The target is an RNA-binding S4 domain-containing protein.

Target sequence: MPHREHDAPTQARVDSWTWSVRLFKTRSAAAEACRGGHVRVNGATAKPAQPVRPGDEVRIRVGGTERIVIVERIVTKRVGAPIAAQCLIDRSPPPPPKELLAAMPRRDRGSGRPTKRERRETDRLLGRRDS

Starting minibinder: HEEEERIRLKIAYIFHQLRNLLRDYKEDGVLSPSAEKFLYFYLRELRKIERKNKGSKAVLAEARRVAREMRRELRRFMRRRRRQQQ

Backbone model:
Amino acid sequence: MPHREHDAPTQARVDSWTWSVRLFKTRSAAAEACRGGHVRVNGATAKPAQPVRPGDEVRIRVGGTERIVIVERIVTKRVGAPIAAQCLIDRSPPPPPKELLAAMPRRDRGSGRPTKRERRETDRLLGRRDS
Amino acid sequence: HEEEERIRLKIAYIFHQLRNLLRDYKEDGVLSPSAEKFLYFYLRELRKIERKNKGSKAVLAEARRVAREMRRELRRFMRRRRRQQQ
């Protein structure tokens, strides 16, 4: 009965899978992104242990850019780039236009929170019309 | 016409990102500090497009329409946020 069970893995933790297919450089980065609310599975914010299965949509938003992938195959170890590409279908939106990319906040190295000034400006832009 | 196409791409990208940020907020009830920073950035870029008068009349009208819709939705979001704090 136990023999080569080549389709045994049917799901994996989202932090493990996204690391395995090279969407994150490290597993801890994947877990931290999940805890920070930057990873969604089928539209809902995913905890690091959230299972993913073939057909699930995984959406990652880090640094104001977005990756959207459909899980095609479950792997549980980090794989090389050619194999990683076979494990997903990339539905990500196009990259930002060059002018916009050059102007984007690029200081998101884990401390990219808005300043007090930026928060006041955001509030002003949104609905505090009366100066 | 090449300038117009670039402006259209920029508008489409900004609109997509703003709608996703709003959707995430509606789902979670909170916006991360990083997401707030990008919200401000995208709103400012949209305002720049509205003020410039370099695109065609159709492109500028599209930018204005997108900006009005986004401000309306964000205003509703800010009203809800204030009520939750009270």
């Amino acid at each position: 009965m136990p023999h080569r069970e080549h389709d045994a893995p049917t799901q994996a933790r989202v932090d493990s899978w996204t690391w395995s297919v090279r969407l994150f450089k490290t597993r801890s980065a994947a877990a931290e992104a999940c805890r920070g609310g930057h990873v969604r599975v089928n539209g809902a914010t995913a905890k690091p242990a959230q299972p993913v299965r073939p057909g699930d949509e995984v959406r990652i938003r880090v640094g104001g850019t977005e990756r959207i992938v459909i899980v095609e195959r479950i792997v549980t170890k980090r794989v090389g780039a050619p194999i990683a590409a076979q494990c997903l279908i990339d539905r990500s939106p196009p990259p930002p236009p060059k002018e916009l990319l050059a102007a984007m906040p690029r200081r998101d190295r884990g401390s990219g929170r808005p300043t007090k000034r930026e928060r006041r400006e955001t509030d002003r832009l949104l609905g505090r019309r009366d100066s | 016409h090449e300038e117009e196409e670039r402006i259209r791409l920029k508008i489409a990208y900004i609109f997509h990102q703003l709608r996703n940020l709003l959707r995430d907020y509606k789902e979670d009830g909170v916006l991360s500090p990083s997401a707030e920073k990008f919200l401000y950035f995208y709103l400012r870029e949209l305002r720049k497009i509205e003020r410039k008068n370099k695109g065609s009349k159709a492109v500028l009208a599209e930018a204005r329409r997108v900006a009005r819709e986004m401000r309306r939705e964000l205003r509703r979001f800010m009203r809800r946020r204030r009520r939750q704090q009270q």

All structures and binding outcomes here are computed predictions, not assay results.

## Mutant 1

The starting design, our first template, receives Y13M/S32G/P33A. Binder Y13 lies against target P96, P97, L100 and M104, while S32 grazes target H38 and P33 meets target R113.

The predicted result is a loss of binding relative to the template. No reliable pose emerges, though methionine plausibly covers the proline-rich surface less well than a flat ring.

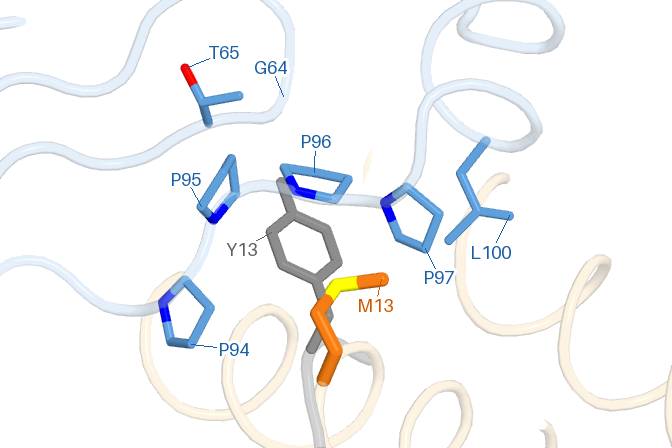
Y13M near target P94 to P97 and L100, with the old side chain gray, the new one orange and target residues blue. These views use one predicted model apiece and draw its polar contacts as dashes; the discussion ignores those that don't recur across predictions.

## Mutant 2

In L21Y/Y40L, the outgoing L21 on helix 1 touches target R61, and Y40 on helix 2 covers target E121, T122 and L125.

Predicted affinity moves upward, and this mutant becomes the template. Y21 keeps the R61 contact, L40 touches only T122, and binder D24 gains a salt bridge to target R59. An aromatic ring may suit arginine's flat, charged end, but either mutation could be responsible.

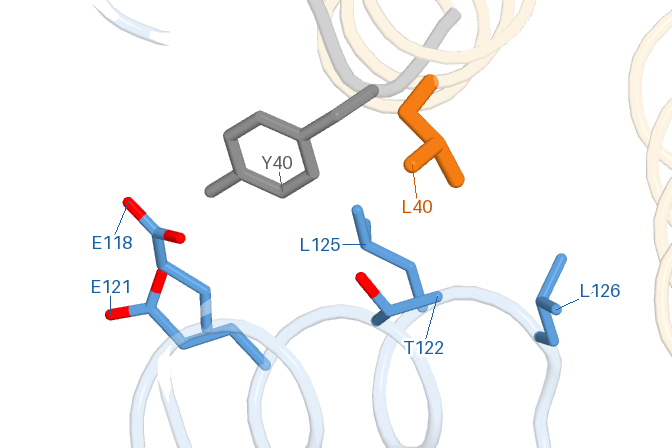
Y40L beside target E121, T122 and L125.

## Mutant 3

Next comes Y42S/R71M/R75W. Binder Y42 rests on target M104. On helix 3, R71 and R75 both touch target L126, and R71 hydrogen-bonds to the target backbone at L125.

The modelled association is far weaker than the template's, with no dependable pose. Serine probably leaves M104 uncovered, and methionine cannot supply arginine's hydrogen bond.

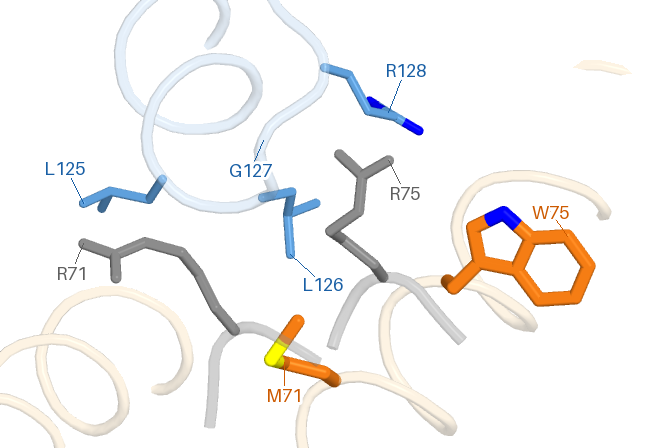
R75W and R71M near target L125 to R128.

## Mutant 4

F38I/Y42F/L43N alters helix 2, where F38 contacts target G63, G64, M104 and P105, Y42 contacts M104, and L43 contacts target L125.

The combination is a large setback for predicted binding, and the model cannot place the binder with confidence. Polar asparagine seems a poor partner for L125, although the β-branched isoleucine or the missing tyrosine hydroxyl could also matter.

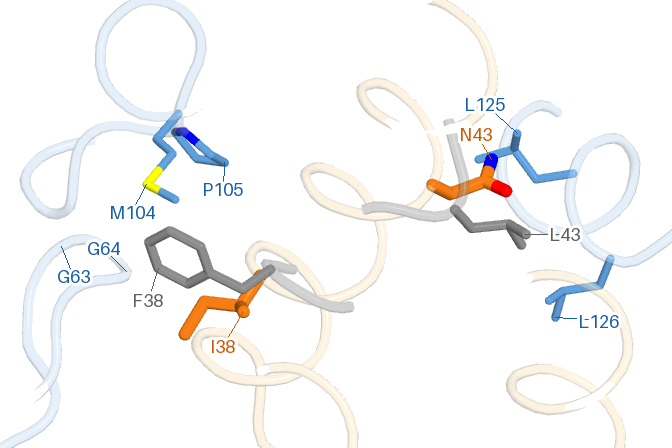
F38I and L43N, laid onto the template's pose, near target M104, P105 and L125.

## Mutant 5

S32L/S34Q replaces two serines, in the loop before helix 2 and at that helix's start. Neither touches the target consistently.

Computed binding shows a loss against the template, and the pose is uncertain. Contacts do not explain this; perhaps S32 helps cap the helix.

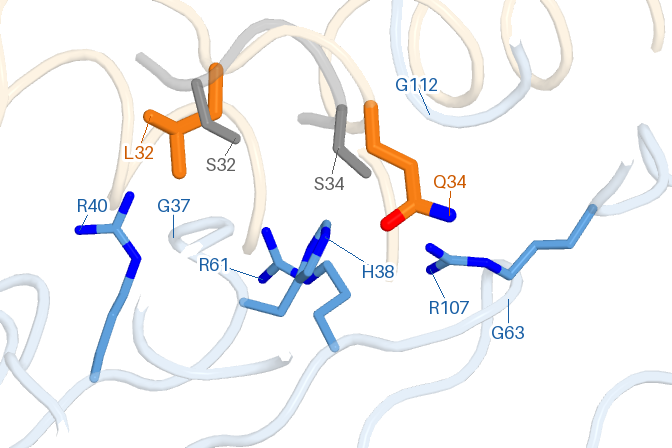
S34Q and S32L near target H38, R61 and R107.

## Mutant 6

Y21K/R71L removes the ring beside target R61 and the arginine that engages target L125 and L126.

Predicted affinity drops sharply, and no trustworthy pose is found. Lysine would bring positive charge next to R61, a likely repulsion, while leucine gives up the backbone hydrogen bond.

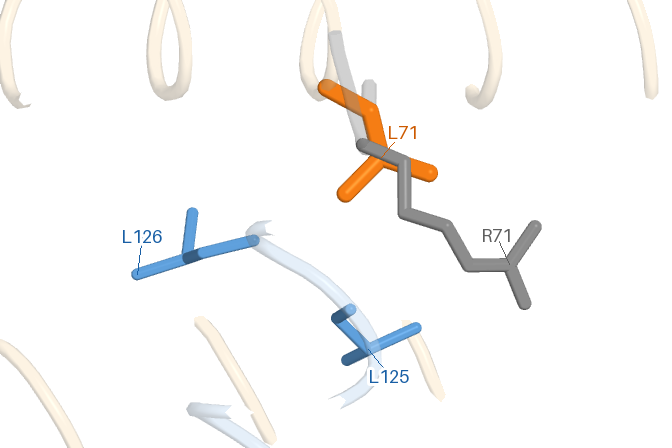
R71L beside target L125 and L126.

## Mutant 7

In N20S/S34E, the original N20 hydrogen-bonds to target E66, and S34 has no lasting partner.

The predicted interaction is stronger than the template's, so both mutations are carried forward. S20 hydrogen-bonds to target R59 and R61 as well as E66, and E34 brushes target H38 and R107. A small hydroxyl seems to fit among these charged side chains, though the glutamate may contribute too.

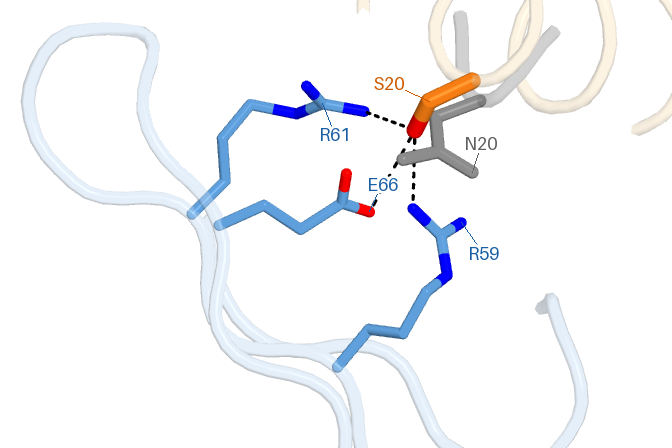
N20S with target R59, R61 and E66, the old binder laid onto the new pose.

## Mutant 8

Q17M/K37R/M78A touches all three helices. Q17 hydrogen-bonds to target R61, K37 lies against target P105 and G112, and M78 has no persistent contact.

The set is a large improvement in modelled binding and becomes the template. M17 settles against target T65 and E66, R37 stays on P105, and A78 skims target G127. Binder Y25 now reaches target L126, and binder E36 pairs with target R128. Better packing may be the reason, but no mutation can be credited alone.

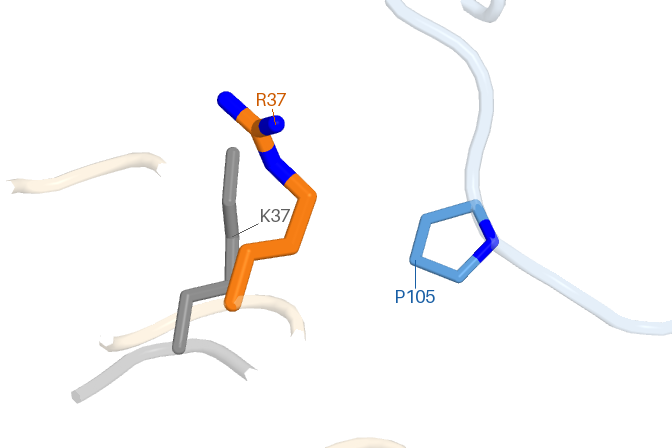
K37R at target P105, the old binder laid onto the new pose.

## Mutant 9

D24S/E45Y removes two acids. D24 forms salt bridges with target R40, R59 and R61, and E45 touches target L100.

The computed result is rough parity, so the template stays. S24 hydrogen-bonds to R40 and R61, while Y45 covers target L100 and A103. Serine may partly stand in for aspartate, or a gain from tyrosine may mask a loss.

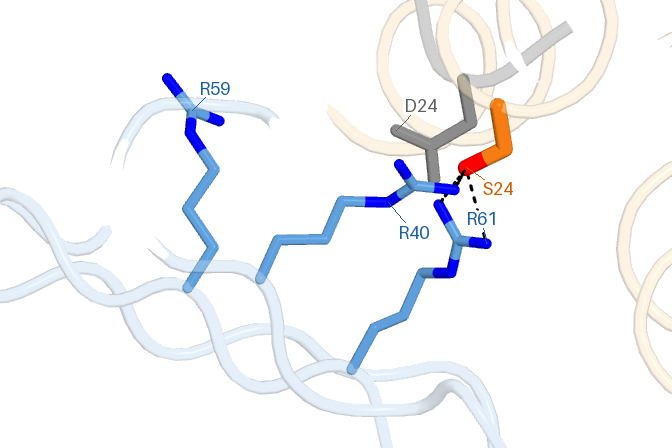
D24S facing target R40, R59 and R61.

## Mutant 10

Consider K10R/Y42T/L74V. K10 lies along target P97, E99 and L100. Y42 touches target L100 and M104 and hydrogen-bonds to the target backbone at G64, and L74 meets target L125.

Expected affinity falls steeply. R10 forms a salt bridge with E99 and V74 reaches target L125 and L126, but T42 loses hold of the target. Position 42 is therefore the likeliest cause.

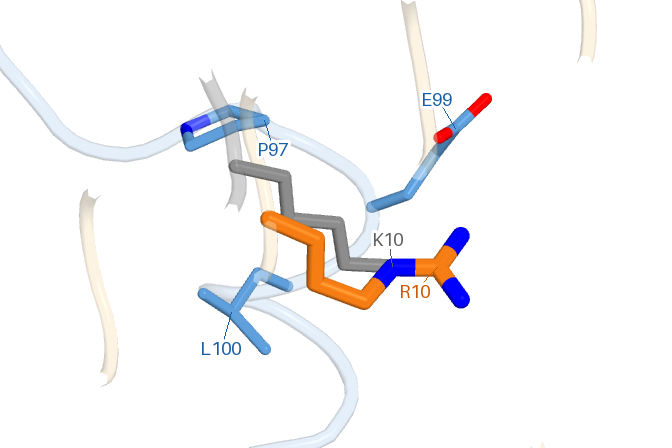
K10R beside target P97, E99 and L100.

## Mutant 11

K10F/E27G/L74F again replaces the lysine by target P97, E99 and L100 and the leucine by target L125. E27 only grazes target R40, G43 and A44.

The modelled interaction is weaker than the template's. F10 keeps P97 and L100 but loses E99, F74 shifts to target L126, and G27 has no regular partner. Losing a positive charge near E99 may cost something, as may glycine within a helix.

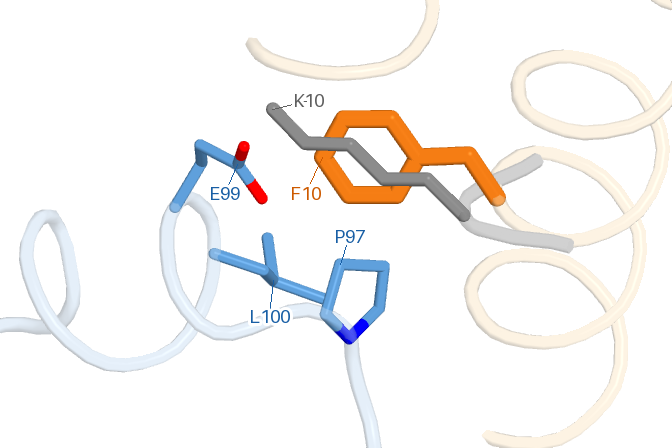
K10F beside target P97, E99 and L100.

## Mutant 12

In Y21L/D28K/L40G, the outgoing Y21 touches target R61, D28 pairs with target R40, and binder L40 now rests on target E118.

These mutations are a major setback for predicted binding. L21 still meets R61, but K28 and G40 hardly reach the target, and binder D24 loses its bridge to target R59. Reversing a charge near R40 is probably harmful, and glycine offers no side chain for packing.

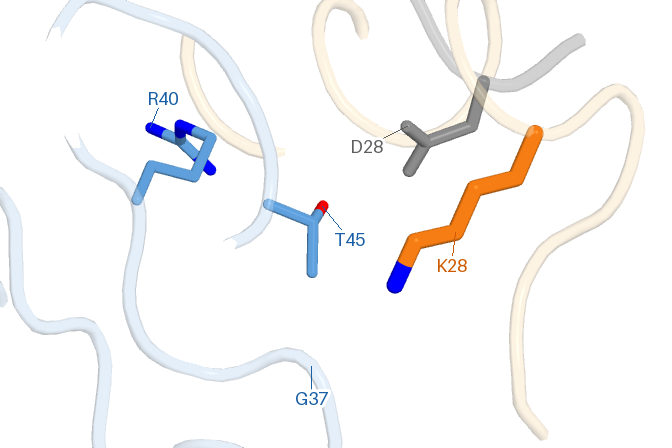
D28K near target G37, R40 and T45.

## Mutant 13

The next mutations are L9A/F38M/E45Y. L9 makes no regular contact, F38 spans target G63, G64, M104 and P105, and E45 touches target L100.

Predicted binding gains over the template, and this mutant takes its place. A9 grazes target P97, M38 keeps only P105, and Y45 lies on L100, which binder I14 now also reaches. Tyrosine plausibly suits this leucine better than an acid does, but E45Y with D24S gave only parity, so its share is unclear.

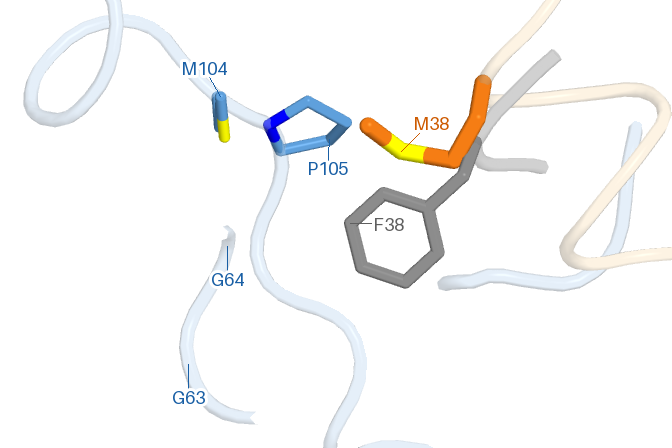
F38M near target G63, G64, M104 and P105.

## Mutant 14

In M17L/D24L/R75Q, the template's M17 touches target R61 and E66, and D24 bridges target R40, R59 and R61. R75 contacts target L126 and hydrogen-bonds to the backbone of target L125.

Computed affinity moves far downward, leaving no credible pose. Unlike the serine tried earlier, L24 offers the arginines no hydrogen bonds, a likely penalty. The shorter Q75 may also miss its partner.

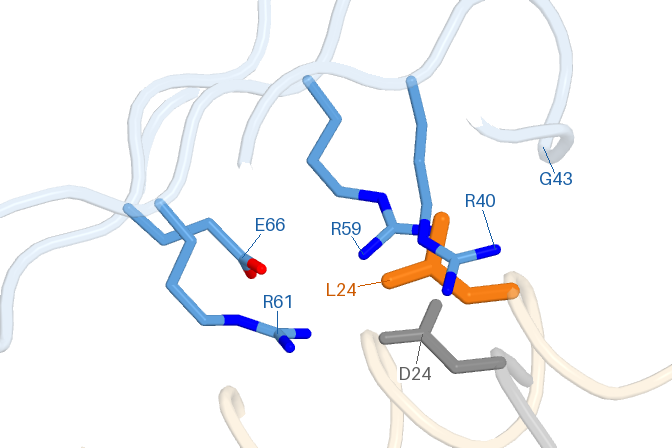
D24L, laid onto the template's pose, near target R40, R59 and R61.

## Mutant 15

S20E/Y21L/Y45W replaces the serine bonded to target R59, R61 and E66, the tyrosine on R61, and the tyrosine on target L100.

The predicted association is much weaker than the template's, and the binder's placement is unresolved. Glutamate may crowd the serine's site and repel E66, although the other mutations cannot be excluded.

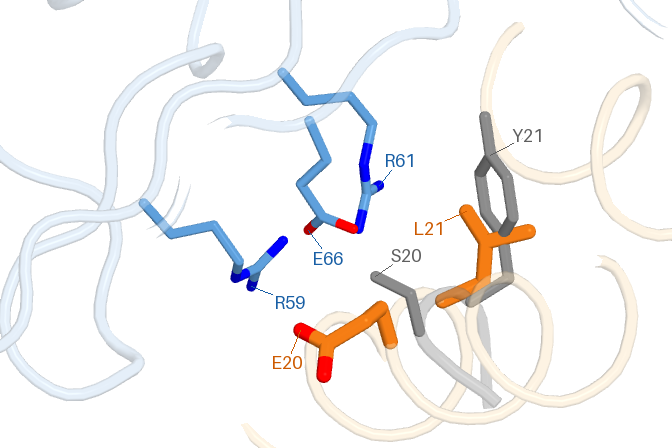
S20E and Y21L near target R59, R61 and E66.

## Mutant 16

R44H/R82K exchanges two arginines. R44 forms a salt bridge with target E121, and R82 hydrogen-bonds to the backbone of target G127.

The pair is about neutral for modelled binding, and the template is kept. Neither new residue maintains a contact, suggesting that these interactions contribute little.

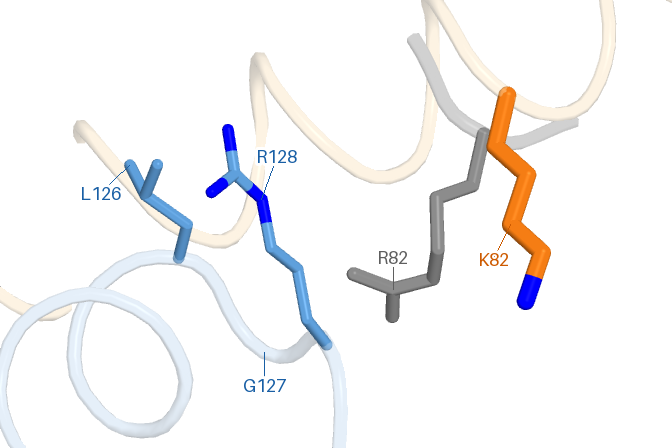
R82K near target L126, G127 and R128.

## Mutant 17

In Y13Q/Y42M/R75Y, the original Y13 covers target P93, P95, P96 and L100 and hydrogen-bonds to the target backbone at G64. Y42 rests on target M104, and R75 holds target L125 and L126.

The predicted result is a large loss against the template. Q13 stays by the prolines, bonding to the P95 backbone, but loses G64 and L100. M42 makes no sustained contact and Y75 only a faint one, so the loss may well be shared.

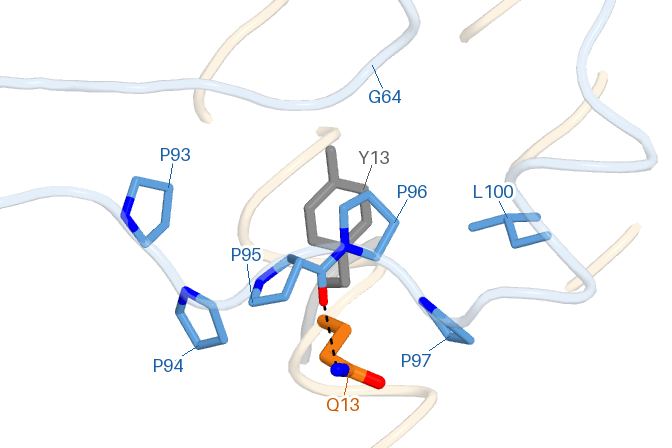
Y13Q near target G64, P93 to P97 and L100.

## What the target wants

The best design is mutant 13, which carries L9A/Q17M/N20S/L21Y/S34E/K37R/F38M/Y40L/E45Y/M78A. It has a confidently modelled interface and is predicted to bind far better than the start.

Final sequence: HEEEERIRAKIAYIFHMLRSYLRDYKEDGVLSPEAERMLLFYLRYLRKIERKNKGSKAVLAEARRVAREMRRELRRFARRRRRQQQ

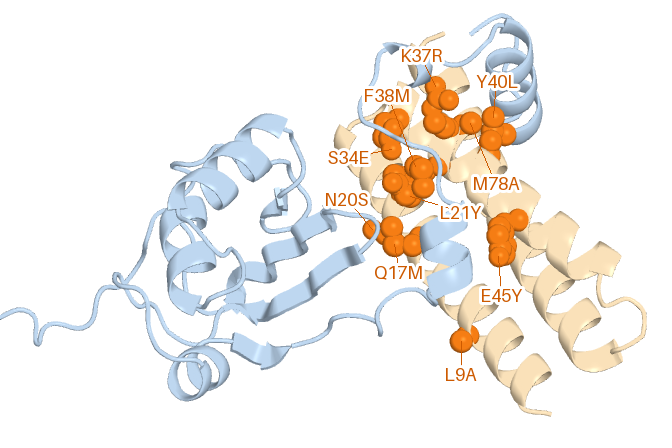
The final complex, with the target pale blue, the binder pale orange and side chains that differ from the start as orange spheres.

Because mutations came in groups, each preference is an inference. Facing target R40, R59, R61 and E66, the predictions favor methionine at binder position 17, serine at 20, tyrosine at 21 and aspartates at 24 and 28, with serine possibly tolerated at 24.

Along the target's nonpolar stretch from P93 to P105, they favor binder Y13, the unmutated F41, and Y42, supported by M38 and Y45, with K10 near target E99. Every mutant replacing Y13 or Y42 has weaker predicted binding. At target L125 and L126, they favor binder leucines at 43 and 74 and arginines at 71 and 75, whereas binder R44 and R82 appear dispensable.

The predictions argue against lysine or a nonpolar residue 24 facing the target's arginine cluster, glutamate at 20, glycine at helical positions 27 and 40, and giving up the tyrosines at 13 and 42.